Editing a minibinder against an ABC transporter domain-containing protein

The target, an ABC transporter domain-containing protein or one domain of it, has this sequence: MAGTVAHRFPIVTSDLTIEYPPHGASPAHVAVRGLTLRVAPGEVLGLLGESGSGKSTIARVLSTLSVEPGPDLRPVITGGDALVFGVPLRGLSRRKAAKLGFNIGFLAQDAGSTLESTSTVAELVAEPILLRDRHFDRRELEGLVVTMIDAVRLPLSILGRYPYELSSGQRQRVALARALILEPTLLIADEPTAGVDVTVRAAITELFAELQRERAFTALVISHDVAVLRAVADRIAILYQGVLVGLGTIDEVFDDPSHPYVARLAESFHDAH

The starting design is a 73-residue minibinder: MSFSERFRRYASAGYSPSFLALLLFKLILAFEDFPEYFGEDPEEARRIIDRFESDPEYTEKLERLRERYEDDD

Predicted complex (target, then binder):
């Protein structure tokens, strides 16, 4: 019974170990060691950690990015497994991974800064639909793009502009619109405020929270910023050097830290109040 | 949320016909490949899918989508 219910979670990991093979002068290394967690339907789980903690590696594997070309840089599951929509990722074919990814939105860390510079905002936001149905009705498509631009709180005058004509906050809102236009069941957001001016990060964070409440998608949000995760996440998972060292609501984890790194984060968080 | 509940949510949301077809196609593919995730009675889900795929308003759109997506070599 319990094993049968586990496949209904958007994300389940069981003793998950992920490694990078040797690359250039860099030796092989274990990026994630024995991770066990699950994300419930409609839940936002924050994944907190410093650079090198393994958090972005988890996002890549869980969003099926590990099937992309790039053999020397691809992370590999070497122990345990991850299930996405109940499907084991270990040994998953590229074709099945692509079908799994149809229901996943991905907001990469550099999504706002890597928007195709030769495409208008309208074209960028429409692209996920056209990649799936190139004969999609253009009048309906225009309406969906307008609706999505309004949802991310951009003026319609932006539709004809190119990425270089946008602020960092505007580019991030466009990237978010692209990630959400297909109504994904699961959103993986890797550092959703990292490429955004400090002065507007709170606004992007609030927008994310509002969109999640309205659309009820499940999310994994990776961040090094506790304030961001406090604003959007139901629970957090804290990684340190590839190992899970805290899991629960922020209050639960910080009020009784079980690891020196978590205790240090808790002190920093309390000092900011 | 079961397959049937997700299907009804999309169908009642007021989406344009082309977008509804795309969203429901996405859901149908997920059910066909990952049915246990939805926790739905397979006969009930199949009945809903068959009814939708035989609807004259959507049949050609869905056939076009399947041709593009079924090329999965």
């Amino acid at each position: 019974m319990a094993g049968t219910v586990a496949h209904r979670f958007p994300i389940v990991t069981s003793d998950l170990t992920i490694e990078y093979p040797p690359h250039g002068a860099s030796p092989a290394h274990v990026a994630v060691r024995g991770l066990t967690l699950r994300v419930a339907p409609g839940e936002v789980l924050g994944l907190l950690g410093e650079s090198g903690s393994g958090k972005s590696t988890i996002a890549r594997v869980l969003s099926t990015l590990s099937v992309e070309p790039g053999p020397d840089l691809r992370p590999v599951i070497t122990g345990g497994d991850a299930l996405v929509f109940g499907v084991p990722l270990r040994g998953l074919s590229r074709r099945k991974a692509a079908k799994l990814g149809f229901n996943i939105g991905f907001l990469a860390q550099d999504a706002g800064s890597t928007l195709e510079s030769t495409s208008t905002v309208a074209e960028l936001v429409a692209e996920p639909i056209l990649l799936r149905d190139r004969h999609f009705d253009r009048r309906e498509l225009e309406g969906l793009v307008v609706t999505m631009i309004d949802a991310v709180r951009l003026p319609l005058s932006i539709l004809g502009r190119y990425p270089y004509e946008l602020s960092s906050g505007q580019r991030q809102r466009v990237a978010l619109a692209r990630a959400l236009i297909l109504e994904p069941t699961l959103l993986i957001a890797d550092e959703p405020t990292a490429g955004v001016d400090v002065t507007v990060r709170a606004a992007i964070t609030e927008l994310f929270a509002e969109l999640q409440r309205e659309r009820a998608f499940t999310a994994l949000v990776i961040s090094h910023d506790v304030a961001v995760l406090r604003a959007v996440a139901d629970r957090i998972a804290i990684l340190y050097q590839g190992v899970l060292v805290g899991l629960g609501t922020i209050d639960e984890v910080f009020d009784d830290p079980s690891h020196p790194y978590v205790a240090r984060l808790a002190e920093s968080f309390h000092d900011a109040h | 949320m079961s397959f049937s509940e997700r299907f009804r949510r999309y169908a009642s949301a007021g989406y344009s016909p082309s977008f509804l077809a795309l969203l429901l196609f996405k859901l149908i593919l997920a059910f066909e490949d990952f049915p246990e995730y939805f926790g739905e009675d397979p006969e009930e889900a199949r009945r809903i899918i068959d009814r939708f795929e035989s609807d004259p308003e959507y049949t050609e759109k869905l056939e076009r989508l399947r041709e593009r997506y079924e090329d999965d070599d």

The binder lays its second helix across a hydrophobic patch made of the target's Phe102, Ile129, Phe136 and Leu182, while target Glu140 and Glu183 accept hydrogen bonds. The following binder loop reaches target Phe85 and Val87, and the fourth helix sits by target Asp133. All structures and outcomes here are a model's predictions, plausible but never measured.

The first candidate is S2T/F34E. Binder Ser2 has no steady contact, while Phe34, in the loop after the second helix, rests on target Val87 and Leu100. The prediction flags a possible affinity gain, and this becomes the working design, the base for further edits. Thr2 stays free, Glu34 lies against target Gly86, and binder Lys26 and Tyr69 gain hydrogen bonds to target Asn103 and Arg132. A polar residue may let this loop settle better, though neither edit is tested alone.

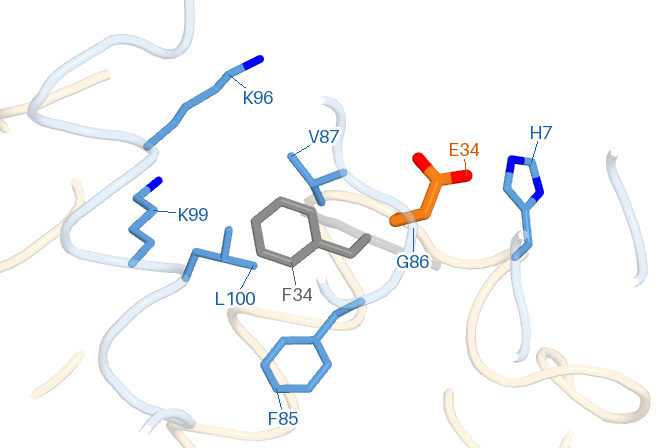
F34E near target Gly86, Val87 and Leu100, with the old side chain gray, the new one orange and target residues blue. In every panel, a dashed line is a polar contact in that particular model; the discussion ignores those that don't recur across predictions.

L29F/D33I edits the second helix, where Leu29 touches target Lys99 and Phe102 and Asp33 grazes target Val87 and Lys99. Predicted binding worsens, and the pair is set aside. Phe29 meets target Lys99 and Leu100, and Ile33 meets target Val87, but the binder shifts and its Tyr15 loses a hydrogen bond to target Glu183. In this background, the move may cost more than the new packing returns.

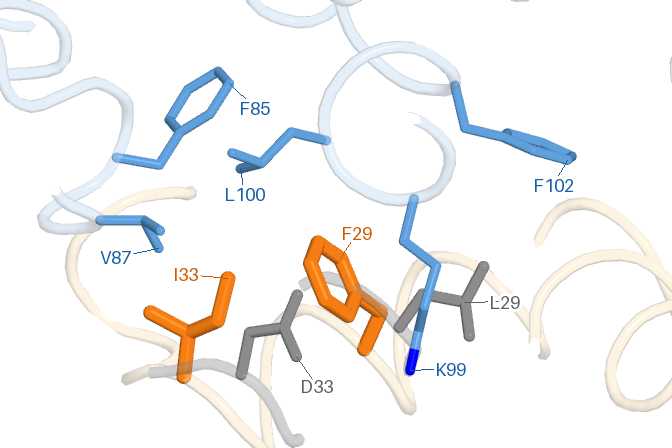
L29F/D33I beside target Val87, Lys99, Leu100 and Phe102.

D33Y/D72R replaces the same lightly engaged Asp33, along with Asp72 in the binder's tail, which has no steady partner. The computed binding outlook is strongly negative, so neither is kept. Tyr33 leans on target Val87 and Leu100, Arg72 brushes target Arg95, and binder Tyr69 loses its hydrogen bond to target Arg132. The bulky ring or the meeting of like charges could be responsible.

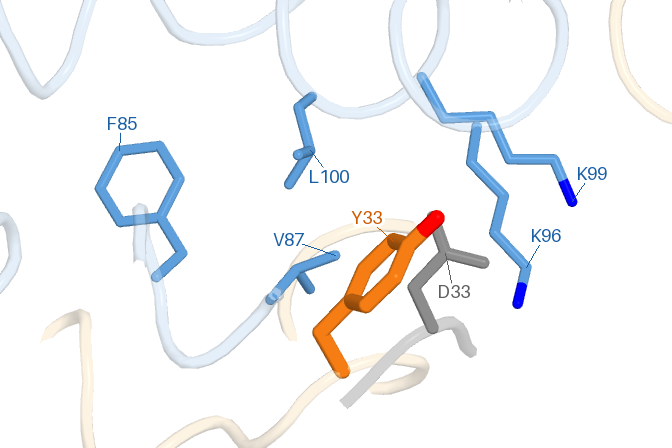
D33Y among target Val87, Lys99 and Leu100.

A21S/F25L changes the middle of the second helix, where Ala21 has no steady contact and Phe25 sits against target Phe102. The model flags a possible large affinity loss, and the working design stands. Leu25 still reaches that ring, while binder Tyr69 again loses its hydrogen bond. Leucine may fit an aromatic partner less well, and serine may weaken the helix.

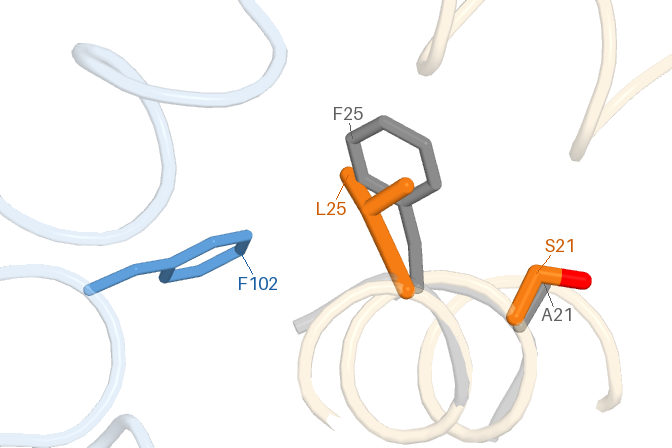
A21S/F25L with target Phe102.

P42L/R68K alters Pro42, which lies clear of the target in the third helix, and Arg68, which puts a positive charge from the fourth helix near target Arg134. Modelled binding improves, and both edits join the working design. Leu42 makes no steady contact, but Lys68 hydrogen-bonds to the backbone of target Leu131 and lies along target Arg132. Binder Phe3 also settles onto target Phe85, Asn103 and Thr185. Eased repulsion is a plausible reason, although replacing proline could also steady the third helix.

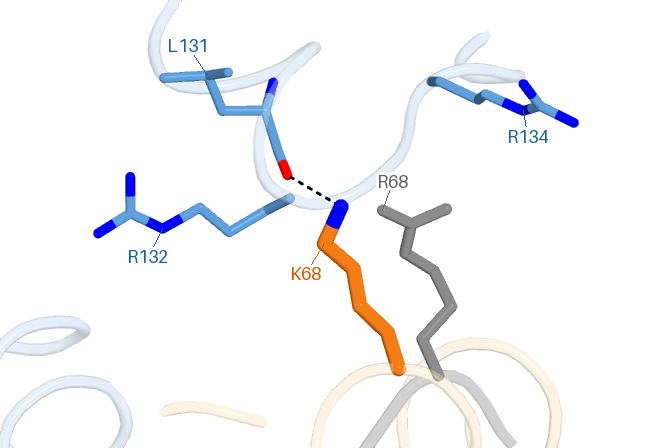
R68K beside target Leu131, Arg132 and Arg134.

M1I/S18L replaces binder Met1, which skims target Pro41 and Ala216, and Ser18, which touches target Phe136 from the start of the second helix. The predicted outlook is strongly negative, and the candidate is dropped. Ile1 contacts target Pro41 and Leu18 keeps target Phe136, but binder Phe3 loses its packing. The first helix may be displaced, or leucine may sit poorly so near the target's acidic Glu140.

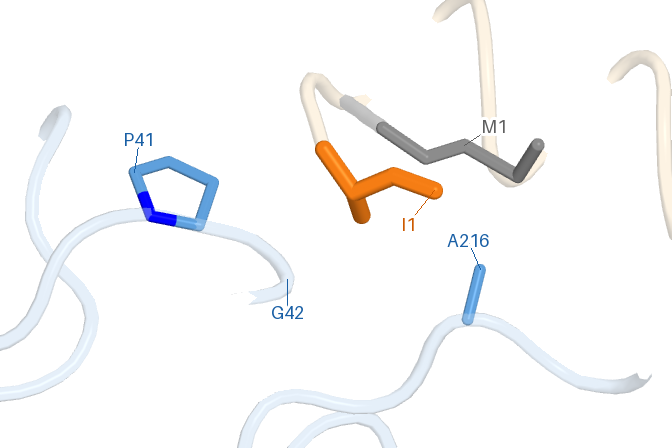
M1I near target Pro41, Gly42 and Ala216.

Y37F/Y69H edits two binder tyrosines. Tyr37 spreads from its loop over target His7 through Pro10, Phe85 and Gly86, and Tyr69 touches target Phe102 and Arg132. The computation flags a possible affinity loss, so both tyrosines stay. Phe37 keeps all those partners but Gly86, whereas His69 has no steady contact, and binder Lys68 loses its hydrogen bond. A loosened fourth helix is a reasonable explanation, though the missing hydroxyl at position 37 may contribute.

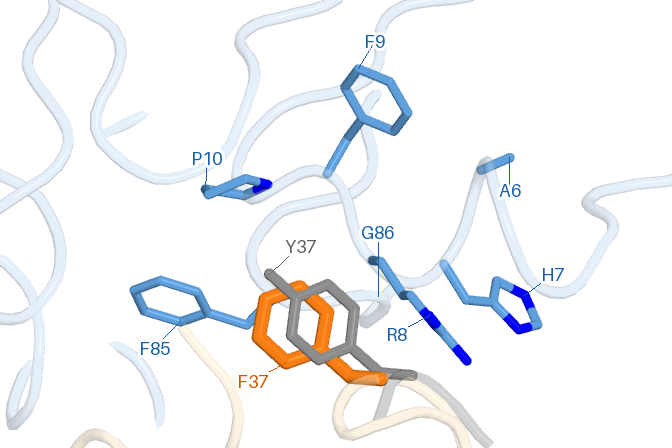
Y37F against target His7 through Pro10, Phe85 and Gly86.

E34F/E36F puts rings in the binder loop where Glu34 touches target Gly86 and Glu36 just reaches target His7. Binding is predicted to worsen, and the glutamates remain. Phe34 contacts target Val87, Lys96 and Leu100, Phe36 gains nothing, and binder Ser16 loses its hydrogen bond to target Glu140. Together with the first candidate, this suggests that glutamate suits position 34 better, even though phenylalanine touches more of the target.

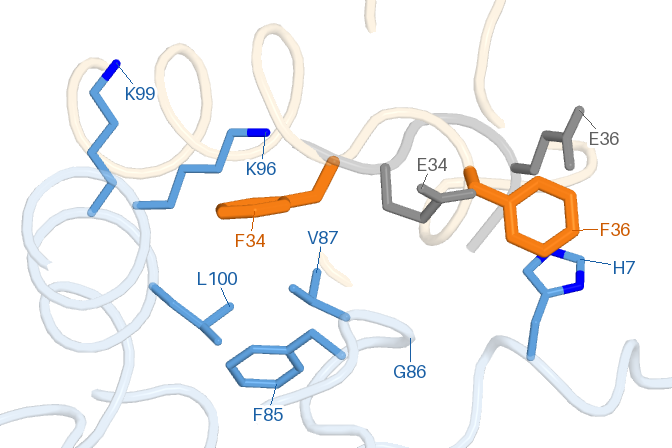
E34F/E36F near target His7, Gly86, Val87, Lys96 and Leu100.

F25Y/E36D adds a hydroxyl to binder Phe25, the partner of target Phe102, and shortens binder Glu36 beside target His7. The modelled outlook is strongly negative, and neither edit is kept. Asp36 remains marginal, Tyr25 loses steady contact, and binder Leu22 and Lys26 let go of target Ile129 and the Leu182 backbone, respectively. The hydroxyl may be hard to accommodate in this hydrophobic patch.

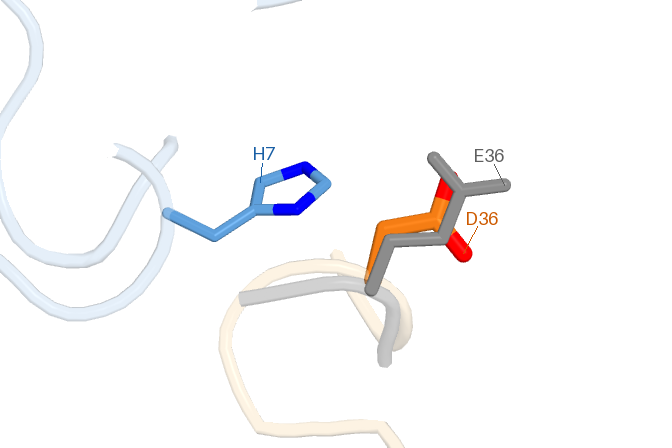
E36D beside target His7.

R9K/D71Y changes Arg9 in the first helix, which hydrogen-bonds to the backbone of target Glu214, and Asp71 in the tail, which touches target Arg95. The prediction flags little or no change in affinity, and the working design stays as it is. Lys9 keeps the hydrogen bond, and Tyr71 moves to target Lys99. Each edit seems to trade one contact for a comparable one.

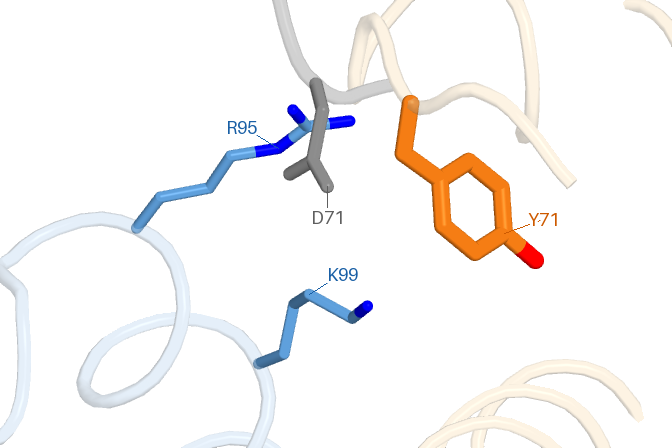
D71Y with target Arg95 and Lys99.

L65K/D72Q replaces Leu65, which rests on target Asp133 from the fourth helix, and binder Asp72, which now forms a salt bridge with target Arg95. Predicted binding worsens sharply, and the pair is discarded. The salt bridge disappears, Lys65 meets target Asp137, and the binder moves, pulling its Tyr15 and Leu22 off target Leu144 and Ile129. A new salt bridge from binder Glu32 to target Lys99 apparently cannot compensate.

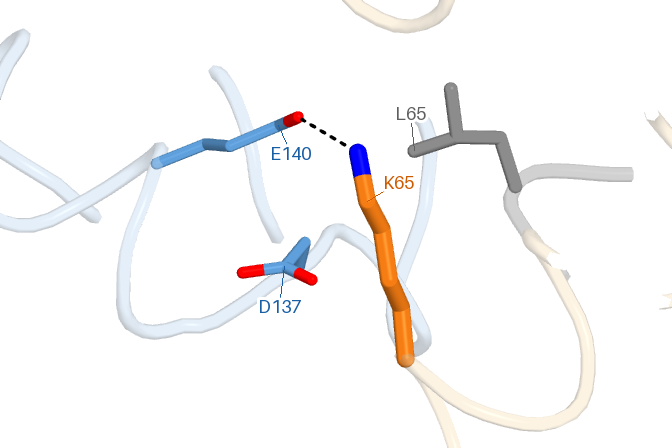
L65K near target Asp137 and Glu140, with the old binder laid onto the new pose.

R6I/L23Q edits Arg6 in the first helix, which hydrogen-bonds to the backbone of target Pro184, Arg215 and Ala216, and Leu23 in the second, which touches target Glu183. The expected outlook for binding is strongly negative, so neither goes forward. Ile6 retains only a contact with target Thr185, Gln23 bonds to the backbone of target Leu182, and binder Tyr15 loses its hydrogen bond to target Glu183. An isoleucine side chain cannot donate to backbone carbonyls, which probably explains part of the loss.

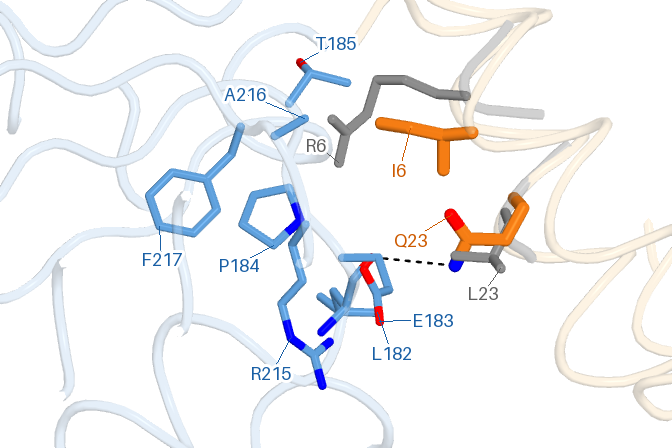
R6I/L23Q beside target Leu182 through Thr185, Arg215 and Ala216.

Y37E/L65A changes binder Tyr37, with its broad footing around target Phe9 and Phe85, and binder Leu65, next to target Asp133. The model flags a possible large affinity loss, and the candidate is dropped. It cannot be placed on the target with confidence, so its contacts are unknown. Swapping a ring for a charge while trimming a leucine may remove too much packing surface.

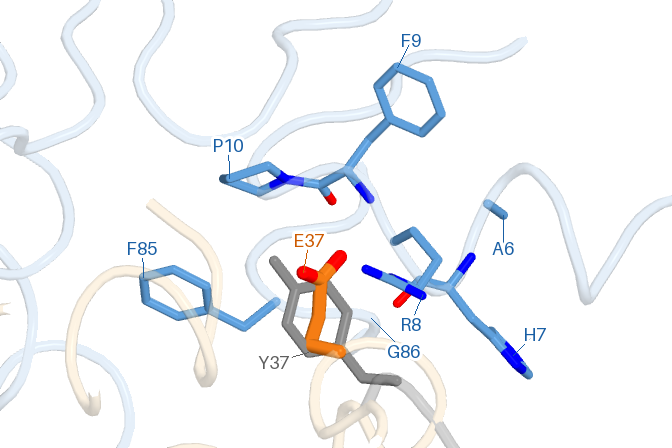
Y37E laid onto the earlier design's pose, near target Arg8, Phe9 and Phe85.

F25N/E34P replaces binder Phe25, against target Phe102, and binder Glu34, against target Gly86. Computed binding worsens greatly, and the working design is unchanged. No reliable arrangement emerges, so contacts cannot explain the result. On general grounds, asparagine gives up aromatic packing and proline restricts the loop's backbone.

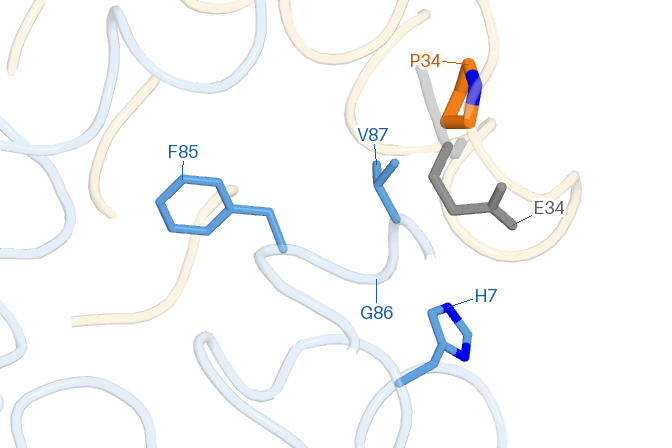
E34P with target His7, Phe85, Gly86 and Val87.

L29F/D33I comes up again, on a working design that now includes P42L/R68K. Binder Leu29 touches target Lys99 and Phe102, while Asp33 only skirts target Val87, Lys99 and Leu100. The predicted outlook is positive, and both edits are carried forward. Phe29 keeps the leucine's partners, and Ile33 nestles among target Val87, Lys96, Lys99 and Leu100, although binder Leu22 leaves target Phe102. Isoleucine plausibly suits this surface because lysine's long carbon chain is itself hydrophobic. This time the binder stays in place, which suggests that the pair's value depends on the surrounding sequence.

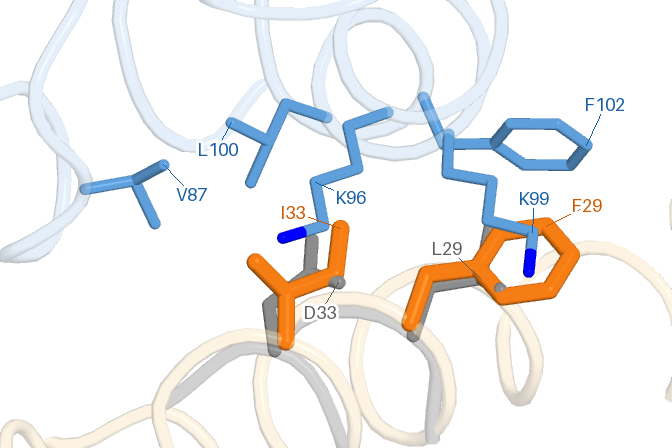
L29F/D33I among target Val87, Lys96, Lys99, Leu100 and Phe102.

L22F/F25W enlarges two residues of the second helix: Leu22, on target Ile129 and Leu182, and Phe25, on target Phe102. The prediction flags a possible affinity loss, and the pair is left out. Phe22 touches target Phe102, Arg132 and Leu182 but leaves Ile129, while Trp25 keeps its partner. The contacts offer no clear explanation, though the larger rings may crowd the patch.

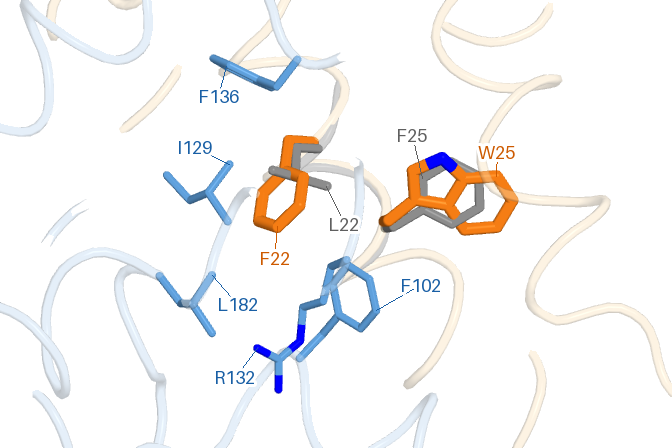
L22F/F25W near target Phe102, Ile129, Arg132 and Leu182.

S18Q/E40D changes binder Ser18, which touches target Phe136 and hydrogen-bonds to target Glu140, and the binder loop residue Glu40, which grazes target Arg8. Modelled binding holds about level, and the edits are not adopted. Gln18 keeps the serine's contacts and adds a hydrogen bond to the backbone of target Asp137, while Asp40 stays peripheral. The cost of ordering a longer side chain may cancel the added bond.

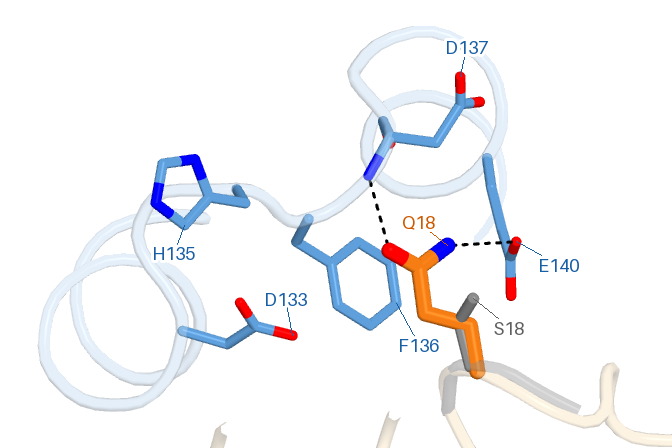
S18Q beside target Phe136, Asp137 and Glu140.

The best design overall carries S2T/L29F/D33I/F34E/P42L/R68K. It is predicted to bind far better than the start, with a confidently modelled interface, and its sequence is: MTFSERFRRYASAGYSPSFLALLLFKLIFAFEIEPEYFGEDLEEARRIIDRFESDPEYTEKLERLREKYEDDD

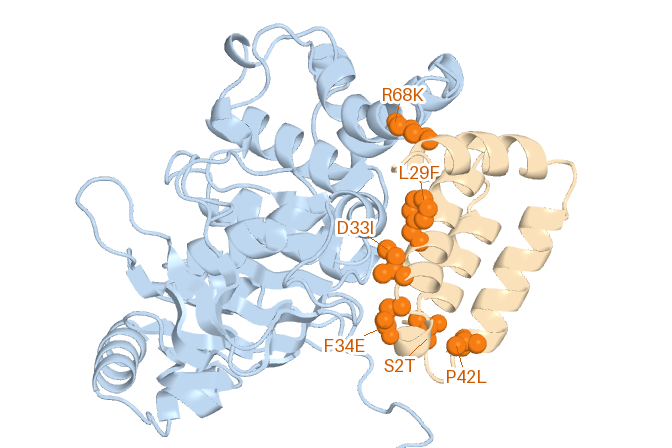
The whole final complex, with the target pale blue, the binder pale orange and side chains that differ from the start as orange spheres.

The predictions favor a binder whose second helix offers a closely fitted hydrophobic face: Phe19 and Leu22 toward target Ile129, Phe25 and Phe29 on target Phe102, and Ile33 by target Val87 and Leu100. The Phe29 and Ile33 pair helps only once P42L/R68K is present. Around this face, the model favors hydrogen-bond donors, with binder Arg6, Arg9, Tyr10, Lys26 and Lys68 reaching the target's backbone, Tyr15 reaching target Glu183, and Ser16 and a polar residue at 18 reaching target Glu140. At the edges, it favors the binder's aromatic Phe3, Tyr37 and Tyr69, with glutamate at 34 and leucine at 65.

Because the edits come in pairs, the cautions are inferences. The predictions argue against replacing binder Phe25 with anything tried, whether smaller, larger or more polar, and against removing the donor at 6, changing the tyrosines at 37 and 69, making the loop at 34 and 36 aromatic, or losing the acid at 72 near target Arg95. They tend to favor added packing when the rest of the interface stays seated.